# Minibinder variants against L-2,4-diaminobutyric acid acetyltransferase

The target is L-2,4-diaminobutyric acid acetyltransferase from Pseudonocardia.

Target sequence: MSALGSIEPETGSGARTTTSVPTTADGVALWKIATASRALDVNSRYAYVLWCRDFAATSIVARLDDRVVGFVTGYLRPERPDTLFVWQVAVDEAARGRRAAATMLDDLVARVGVPYLETTVTDDNAASLAMFSGLAERTGAPMERTALFGPAELGAEHDPEFLYRIGPMHLNDRR

Starting binder: MRSPEERERLREREERYYATAAGAYNKLLEHGALSPRQRALFEAHARAAEPLMAEFGLGFDDEDRIVPR

Structure prediction before any mutation:
Amino acid sequence: MSALGSIEPETGSGARTTTSVPTTADGVALWKIATASRALDVNSRYAYVLWCRDFAATSIVARLDDRVVGFVTGYLRPERPDTLFVWQVAVDEAARGRRAAATMLDDLVARVGVPYLETTVTDDNAASLAMFSGLAERTGAPMERTALFGPAELGAEHDPEFLYRIGPMHLNDRR
Amino acid sequence: MRSPEERERLREREERYYATAAGAYNKLLEHGALSPRQRALFEAHARAAEPLMAEFGLGFDDEDRIVPR
Repeated sequence: MSALGSIEPETGSGARTTTSVPTTADGVALWKIATASRALDVNSRYAYVLWCRDFAATSIVARLDDRVVGFVTGYLRPERPDTLFVWQVAVDEAARGRRAAATMLDDLVARVGVPYLETTVTDDNAASLAMFSGLAERTGAPMERTALFGPAELGAEHDPEFLYRIGPMHLNDRR
Repeated sequence: MRSPEERERLREREERYYATAAGAYNKLLEHGALSPRQRALFEAHARAAEPLMAEFGLGFDDEDRIVPR
């Protein structure tokens, strides 16, 4: 096989992770990434499509060469509109080791511009905890943990859900 | 410090966001689209905001939907 007859080899530029506001066209891709993740409660395809439309402003997707490889879905807490609540974060295996989650979180909080972020993380999810701890460090913010739901809400046989609150975040672009 | 004009722009943006969020909440509820855990969390945040929603003319009906009042 001569090099003259070969397709051009993959050369020097690694694919770059970019981020963007999601559109409804991204919704099924988010559902597929969530389904492939063993760590998430998977919502219906309808939920991800609707989120990409109606909560796009508080959500973000990561892409490698136009393929969606990660997402953050979120909304502003209605009773605390200074707080971005992150519903889910997921990264496809193809983007692992590329800092896609950190890039999405940094870009999302800078774009939304509110001083607080909250999320729920189980204690056994060290990767997610490291991700949010990294955000807190990069934004100069404390990170606090409280119980969100206990046996009264979930039943006596369910582990409690923990809320992590990061803030106030010190963002360079205050708009 | 935010100017009065910036405060009003932020308030208008928040108002539009909550109207959109209320509609999305109702559709997600109607379609059973969220896991029970995530529905419970979203509903809890919505219920906590009931006094604020009332200032924007929104409230819960007898079917737990967020509607104009």

Every structure and binding effect described here is a computational prediction, not a measurement.

## L28W

L28W is predicted to be deleterious relative to the starting design, the current lead. In the binder's first helix, L28 nestles against target A47, L50 and W51. The tryptophan variant has no reliable pose, perhaps because the ring is too bulky for this hydrophobic patch.

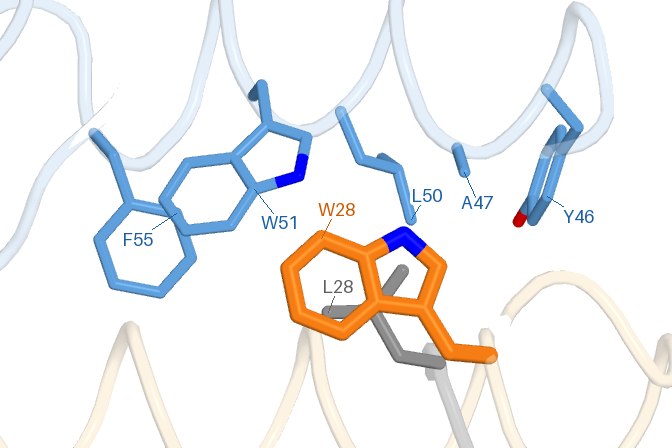
L28W near target A47, L50 and W51, with the old side chain gray, the new one orange and target residues blue. The close-ups each come from a single predicted structure, whose polar contacts are dashed; a bond that most other predictions lack is treated as absent in the text.

## F42L

F42L, in the binder's second helix, is predicted to be neutral and is not kept. Phenylalanine touches target F55, Y75 and W87, while leucine reaches only Y75. This aromatic cluster apparently tolerates a smaller hydrophobic partner.

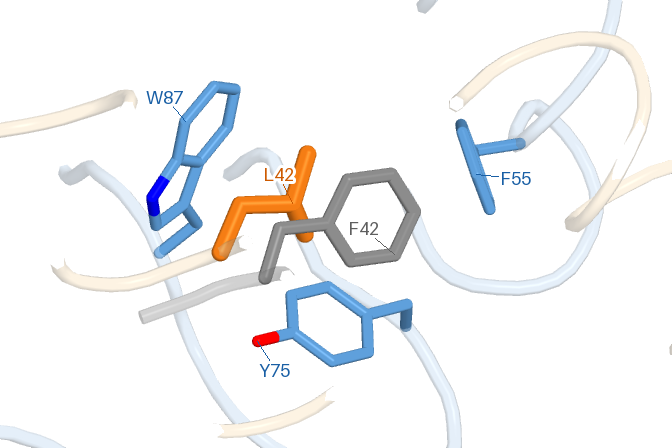
F42L beside target F55, Y75 and W87.

## R37E/F42H

With R37E/F42H, the modelled interface deteriorates sharply, and the binder cannot be placed with confidence. Binder R37 forms salt bridges with target D41 and E161, which glutamate would repel. Histidine also brings polarity to the hydrophobic site of binder F42. Either change could be responsible.

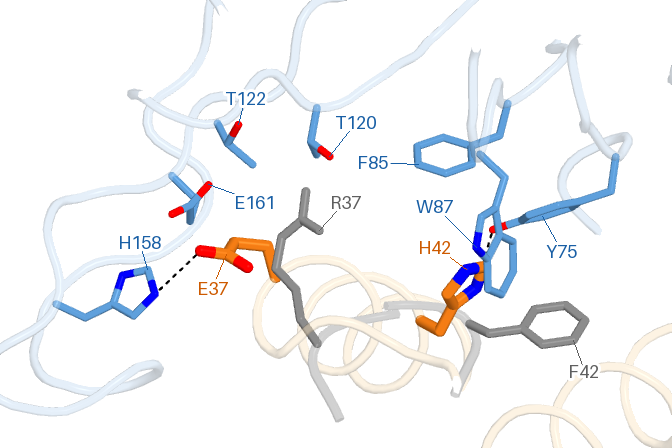
R37E/F42H with target Y75, F85, W87 and E161.

## R37A

R37A alone is predicted to be deleterious and leaves the pose uncertain. Alanine cannot bridge to target D41 and E161, so simply losing the positive side chain appears costly, even without reversing its charge.

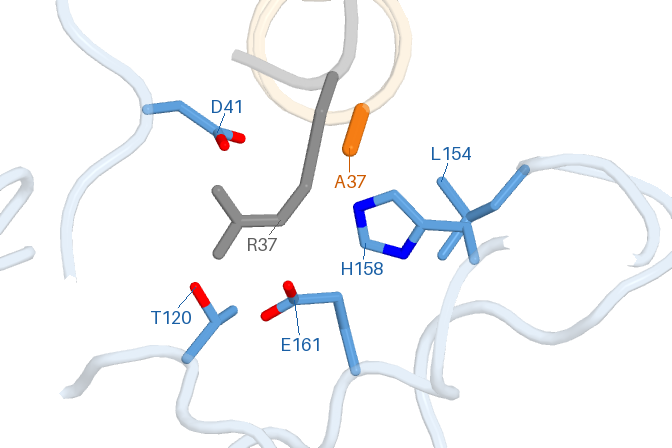
R37A near target D41 and E161.

## H45F

The modelled interface deteriorates severely with H45F, and no dependable pose emerges. On the binder's second helix, H45 lies against target Y75 and F85 and hydrogen-bonds to Y75. Phenylalanine offers a ring but cannot make that bond, a likely reason for the loss.

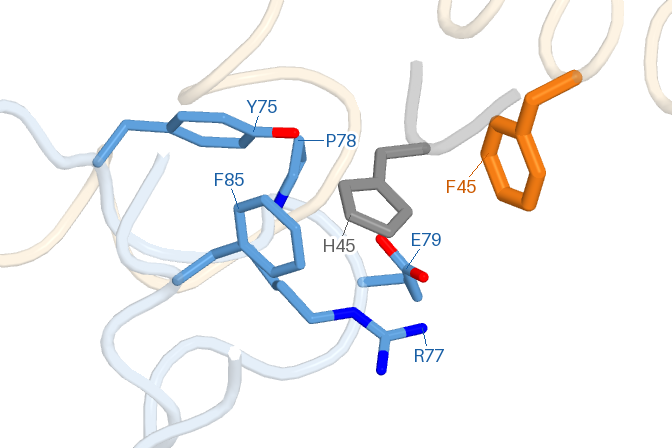
H45F, laid onto the earlier pose, near target Y75, P78 and F85.

## L34S

L34S is predicted to be strongly deleterious. Binder L34 sits in the loop between the helices and rests against target N43. The variant's placement is unreliable, but small, polar serine would presumably cover less of the target and might loosen the loop.

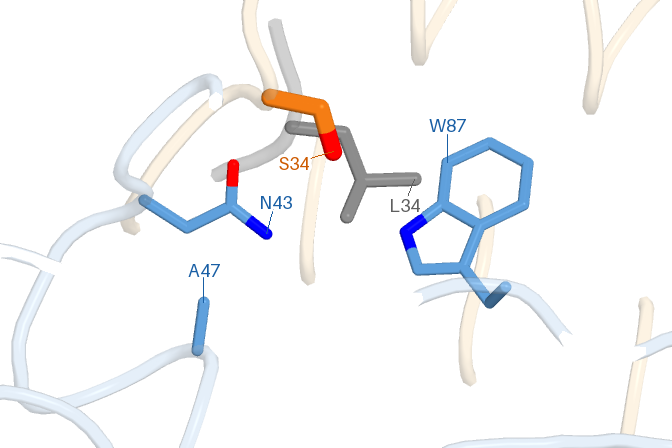
L34S with target N43, A47 and W87.

## A24R/H31Q

A24R/H31Q makes the modelled interface deteriorate greatly, leaving no trustworthy pose. In the binder's first helix, A24 fits against target D54 and F55, while H31 touches and hydrogen-bonds to target Y46. Arginine may be too large despite the nearby acid, and glutamine gives up the ring contact. Their effects cannot be separated.

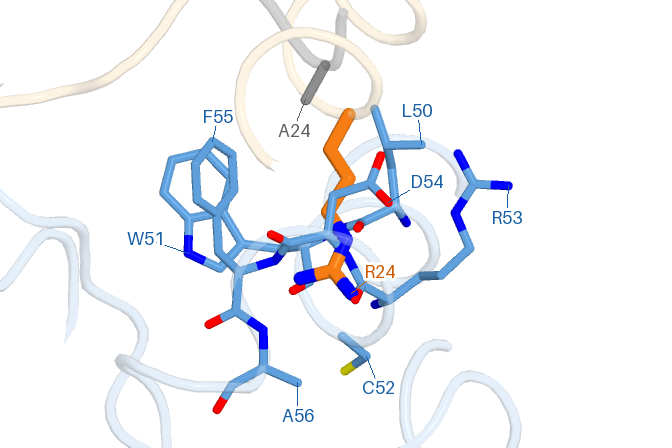
A24R, laid onto the earlier pose, near target D54 and F55.

## L28I

L28I is predicted to be deleterious, with an unresolved binding pose. Isoleucine matches leucine in size but branches closer to the backbone. Together with L28W, this suggests that target A47, L50 and W51 favor leucine's shape over hydrophobicity alone.

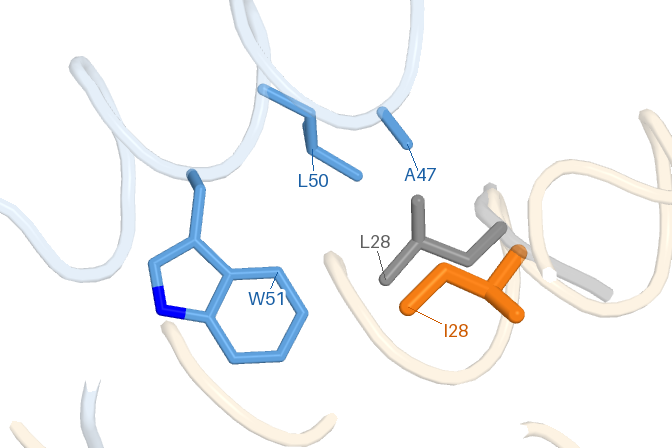
L28I against target A47, L50 and W51.

## L34Q/F42L

Under L34Q/F42L, the modelled interface deteriorates and the pose becomes uncertain. Since F42L alone is neutral, suspicion falls on L34Q. Like serine, glutamine replaces the nonpolar side chain next to target N43 with a polar one.

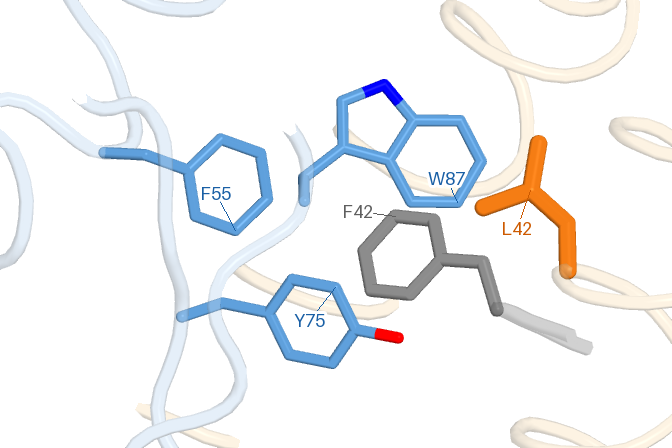
The F42L change near target F55, Y75 and W87.

## K27R/F42M

With K27R/F42M, the modelled interface improves, and this variant becomes the current lead. In the binder's first helix, R27 keeps the lysine's contact with target L50 and its proximity to the like-charged target R53. Binder M42 retains target Y75 and W87 and trades F55 for W51, plausibly because a flexible chain can adapt to the rings.

Elsewhere, binder L28 loses target W51, and the backbones of binder A33 and S35 lose hydrogen bonds to target S44 and N43, respectively. Neither change is tested alone, so the gain belongs to the pair.

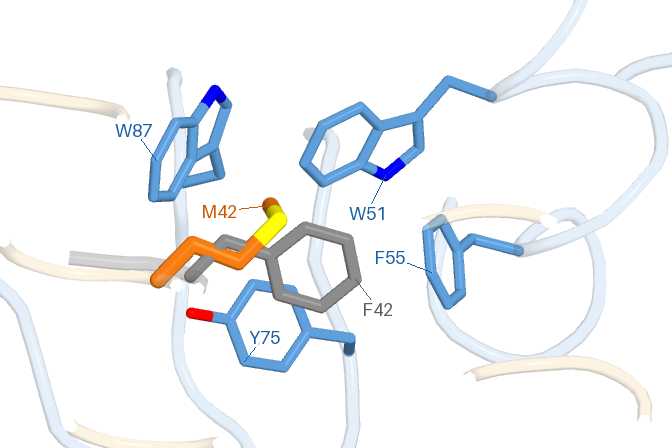
F42M among target W51, F55, Y75 and W87.

## R27Y

R27Y is predicted to be highly deleterious, and the binder has no credible placement. Tyrosine removes the like-charge pairing with target R53, but that is evidently not enough. A long, flexible chain may lie along target L50 better than a rigid ring, and a positive charge may suit nearby target D54.

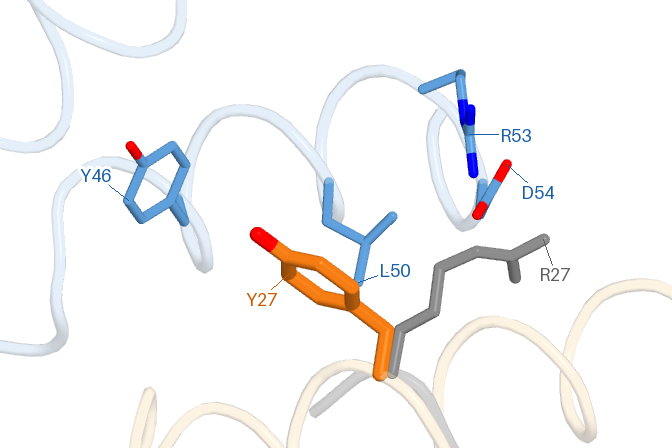
R27Y near target L50, R53 and D54.

## A24E/L28I

The modelled interface deteriorates heavily with A24E/L28I, again without a reliable pose. Glutamate would add bulk and negative charge beside target D54 and F55, while isoleucine would alter the fit to target A47 and L50. L28I is already unfavorable in the starting design, so A24E cannot take all the blame.

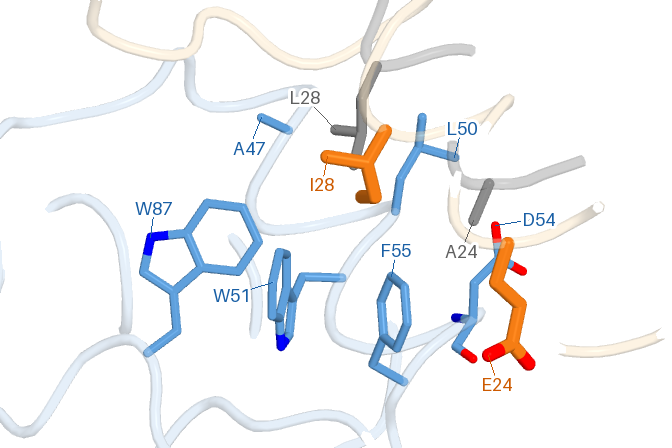
A24E/L28I with target A47, L50, D54 and F55.

## A33G

A33G is predicted to be beneficial and is carried into the current lead. In the binder's loop, alanine touches target A47, whereas glycine makes a backbone hydrogen bond to target N43. The backbones of binder H31 and G32 gain hydrogen bonds to target S44, and binder L28 regains target W51.

Binder L34 and M42 lose contact with target W87 and Y75, respectively. Glycine's backbone freedom may let the loop settle more comfortably against the target.

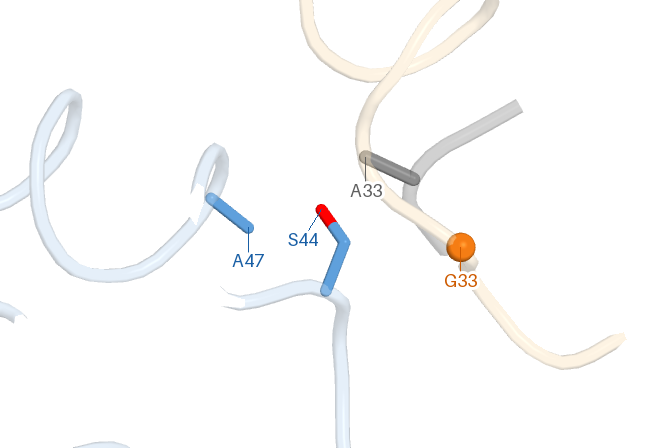
A33G beside target S44 and A47.

## A21Y

The modelled interface improves with A21Y, which joins the current lead. Binder A21, in the first helix, has no steady target contact by this stage. Tyrosine reaches target F55, Y75 and P78, probably filling unused space with a ring well suited to aromatic and proline surfaces.

Binder H45 also gains target P78, and binder L34 meets target N43. The backbone bonding to target S44 shifts from binder H31 and G32 to G33, while binder L28 loses target W51.

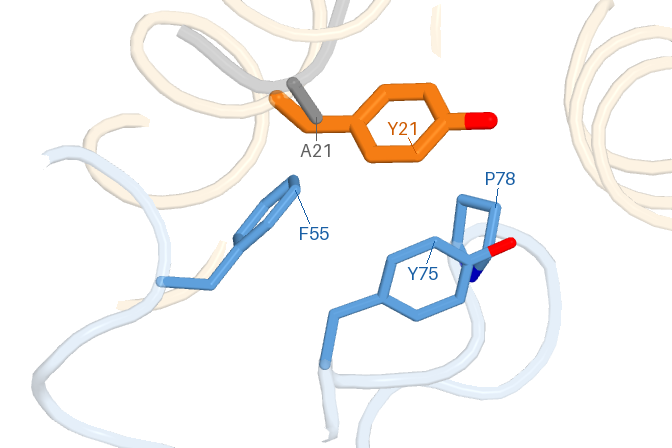
A21Y with target F55, Y75 and P78.

## I66L

I66L is predicted to be neutral, so the current lead stands. Neither side chain at this binder strand position steadily touches the target. The bonding to target S44 returns to binder H31 and G32, binder L28 regains target W51, and binder L34 leaves target N43. These particular contacts seem able to shift at little cost.

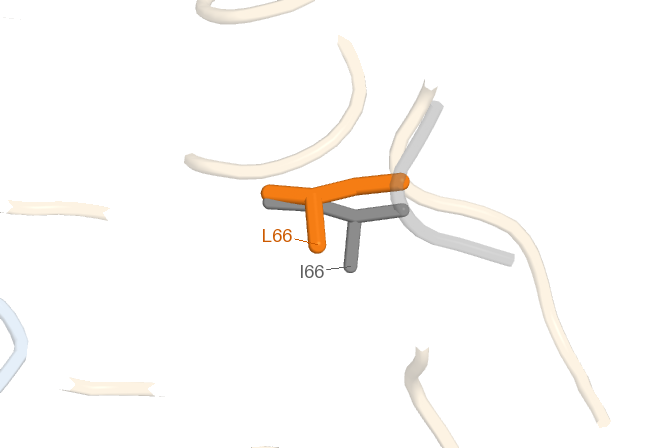
I66L, with no target residue close enough to draw.

## L34A/A46K

For L34A/A46K, the modelled interface deteriorates steeply. Binder A34 only grazes target N43, where leucine sits firmly. In the binder's second helix, A46 just brushes target P78, and lysine finds no steady partner.

Binder T20 loses target D54, although binder Y17 gains target P78 and the binder's S35 backbone bonds to target N43. The result fits the other losses on replacing L34, but A46K may contribute.

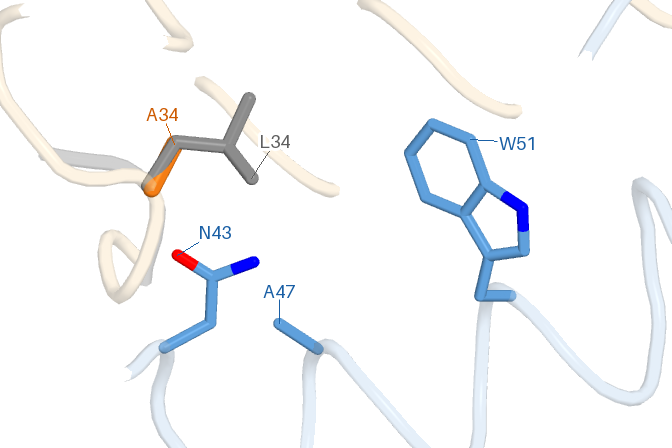
L34A near target N43, A47 and W51.

## S3T

S3T leaves the modelled interface essentially unchanged and is not kept. Neither serine nor threonine makes steady target contact from this loop near the binder's N-terminus.

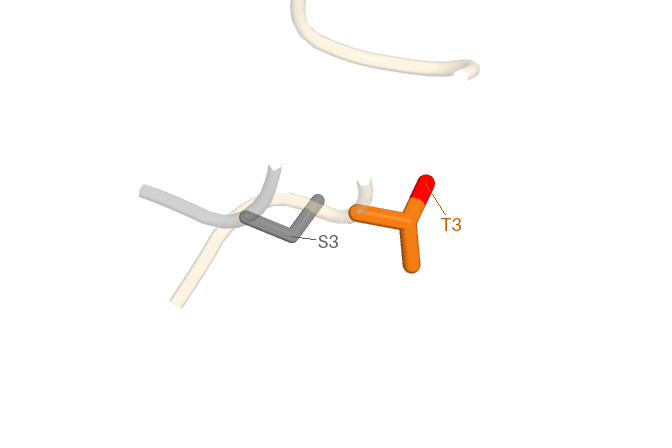
S3T, with the old binder laid onto the new pose and no target residue close enough to draw.

## The final design

The best design carries A21Y/K27R/A33G/F42M. Its modelled interface is confidently placed and greatly improved over the start.

Final binder: MRSPEERERLREREERYYATYAGAYNRLLEHGGLSPRQRALMEAHARAAEPLMAEFGLGFDDEDRIVPR

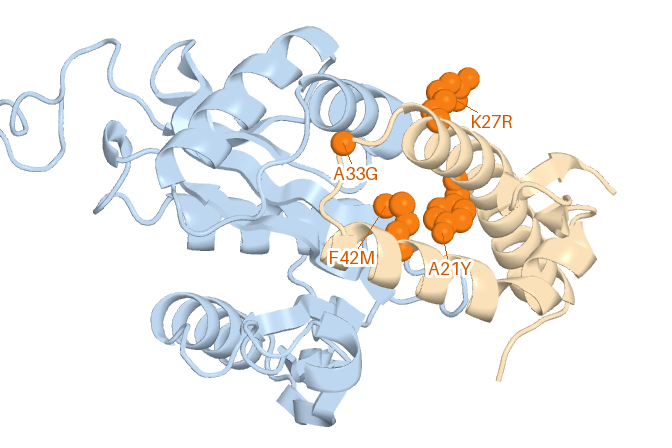
The final complex, with the target pale blue, the binder pale orange and the changed side chains as orange spheres.

## What the target favors

Along the binder's first helix, the predictions favor tyrosine at 21 against target F55, Y75 and P78, a long basic side chain at 27 beside target L50, and leucine at 28 against target A47 and L50. Alanine at 24 appears preferable to large charged residues, although these are tested only in pairs. Binder Y17 and Y18 add hydrogen bonds to the backbone of target L76 and P78, but are never varied.

In the binder's loop, the predictions favor glycine at 33, near target S44, and leucine at 34, beside target N43. In the second helix, they favor arginine at 37 for target D41 and E161, and histidine at 45 for its hydrogen bond to target Y75. Position 42 accepts several hydrophobic side chains among the target's aromatic rings, with methionine in the best design. Binder L41, also unvaried, covers target F85, W87, L148 and F149.

The predictions argue against removing the charge at binder position 37, putting phenylalanine at 45 or tyrosine at 27, reshaping L28, and making position 34 small or polar. Conservative changes away from the interface are predicted to offer little.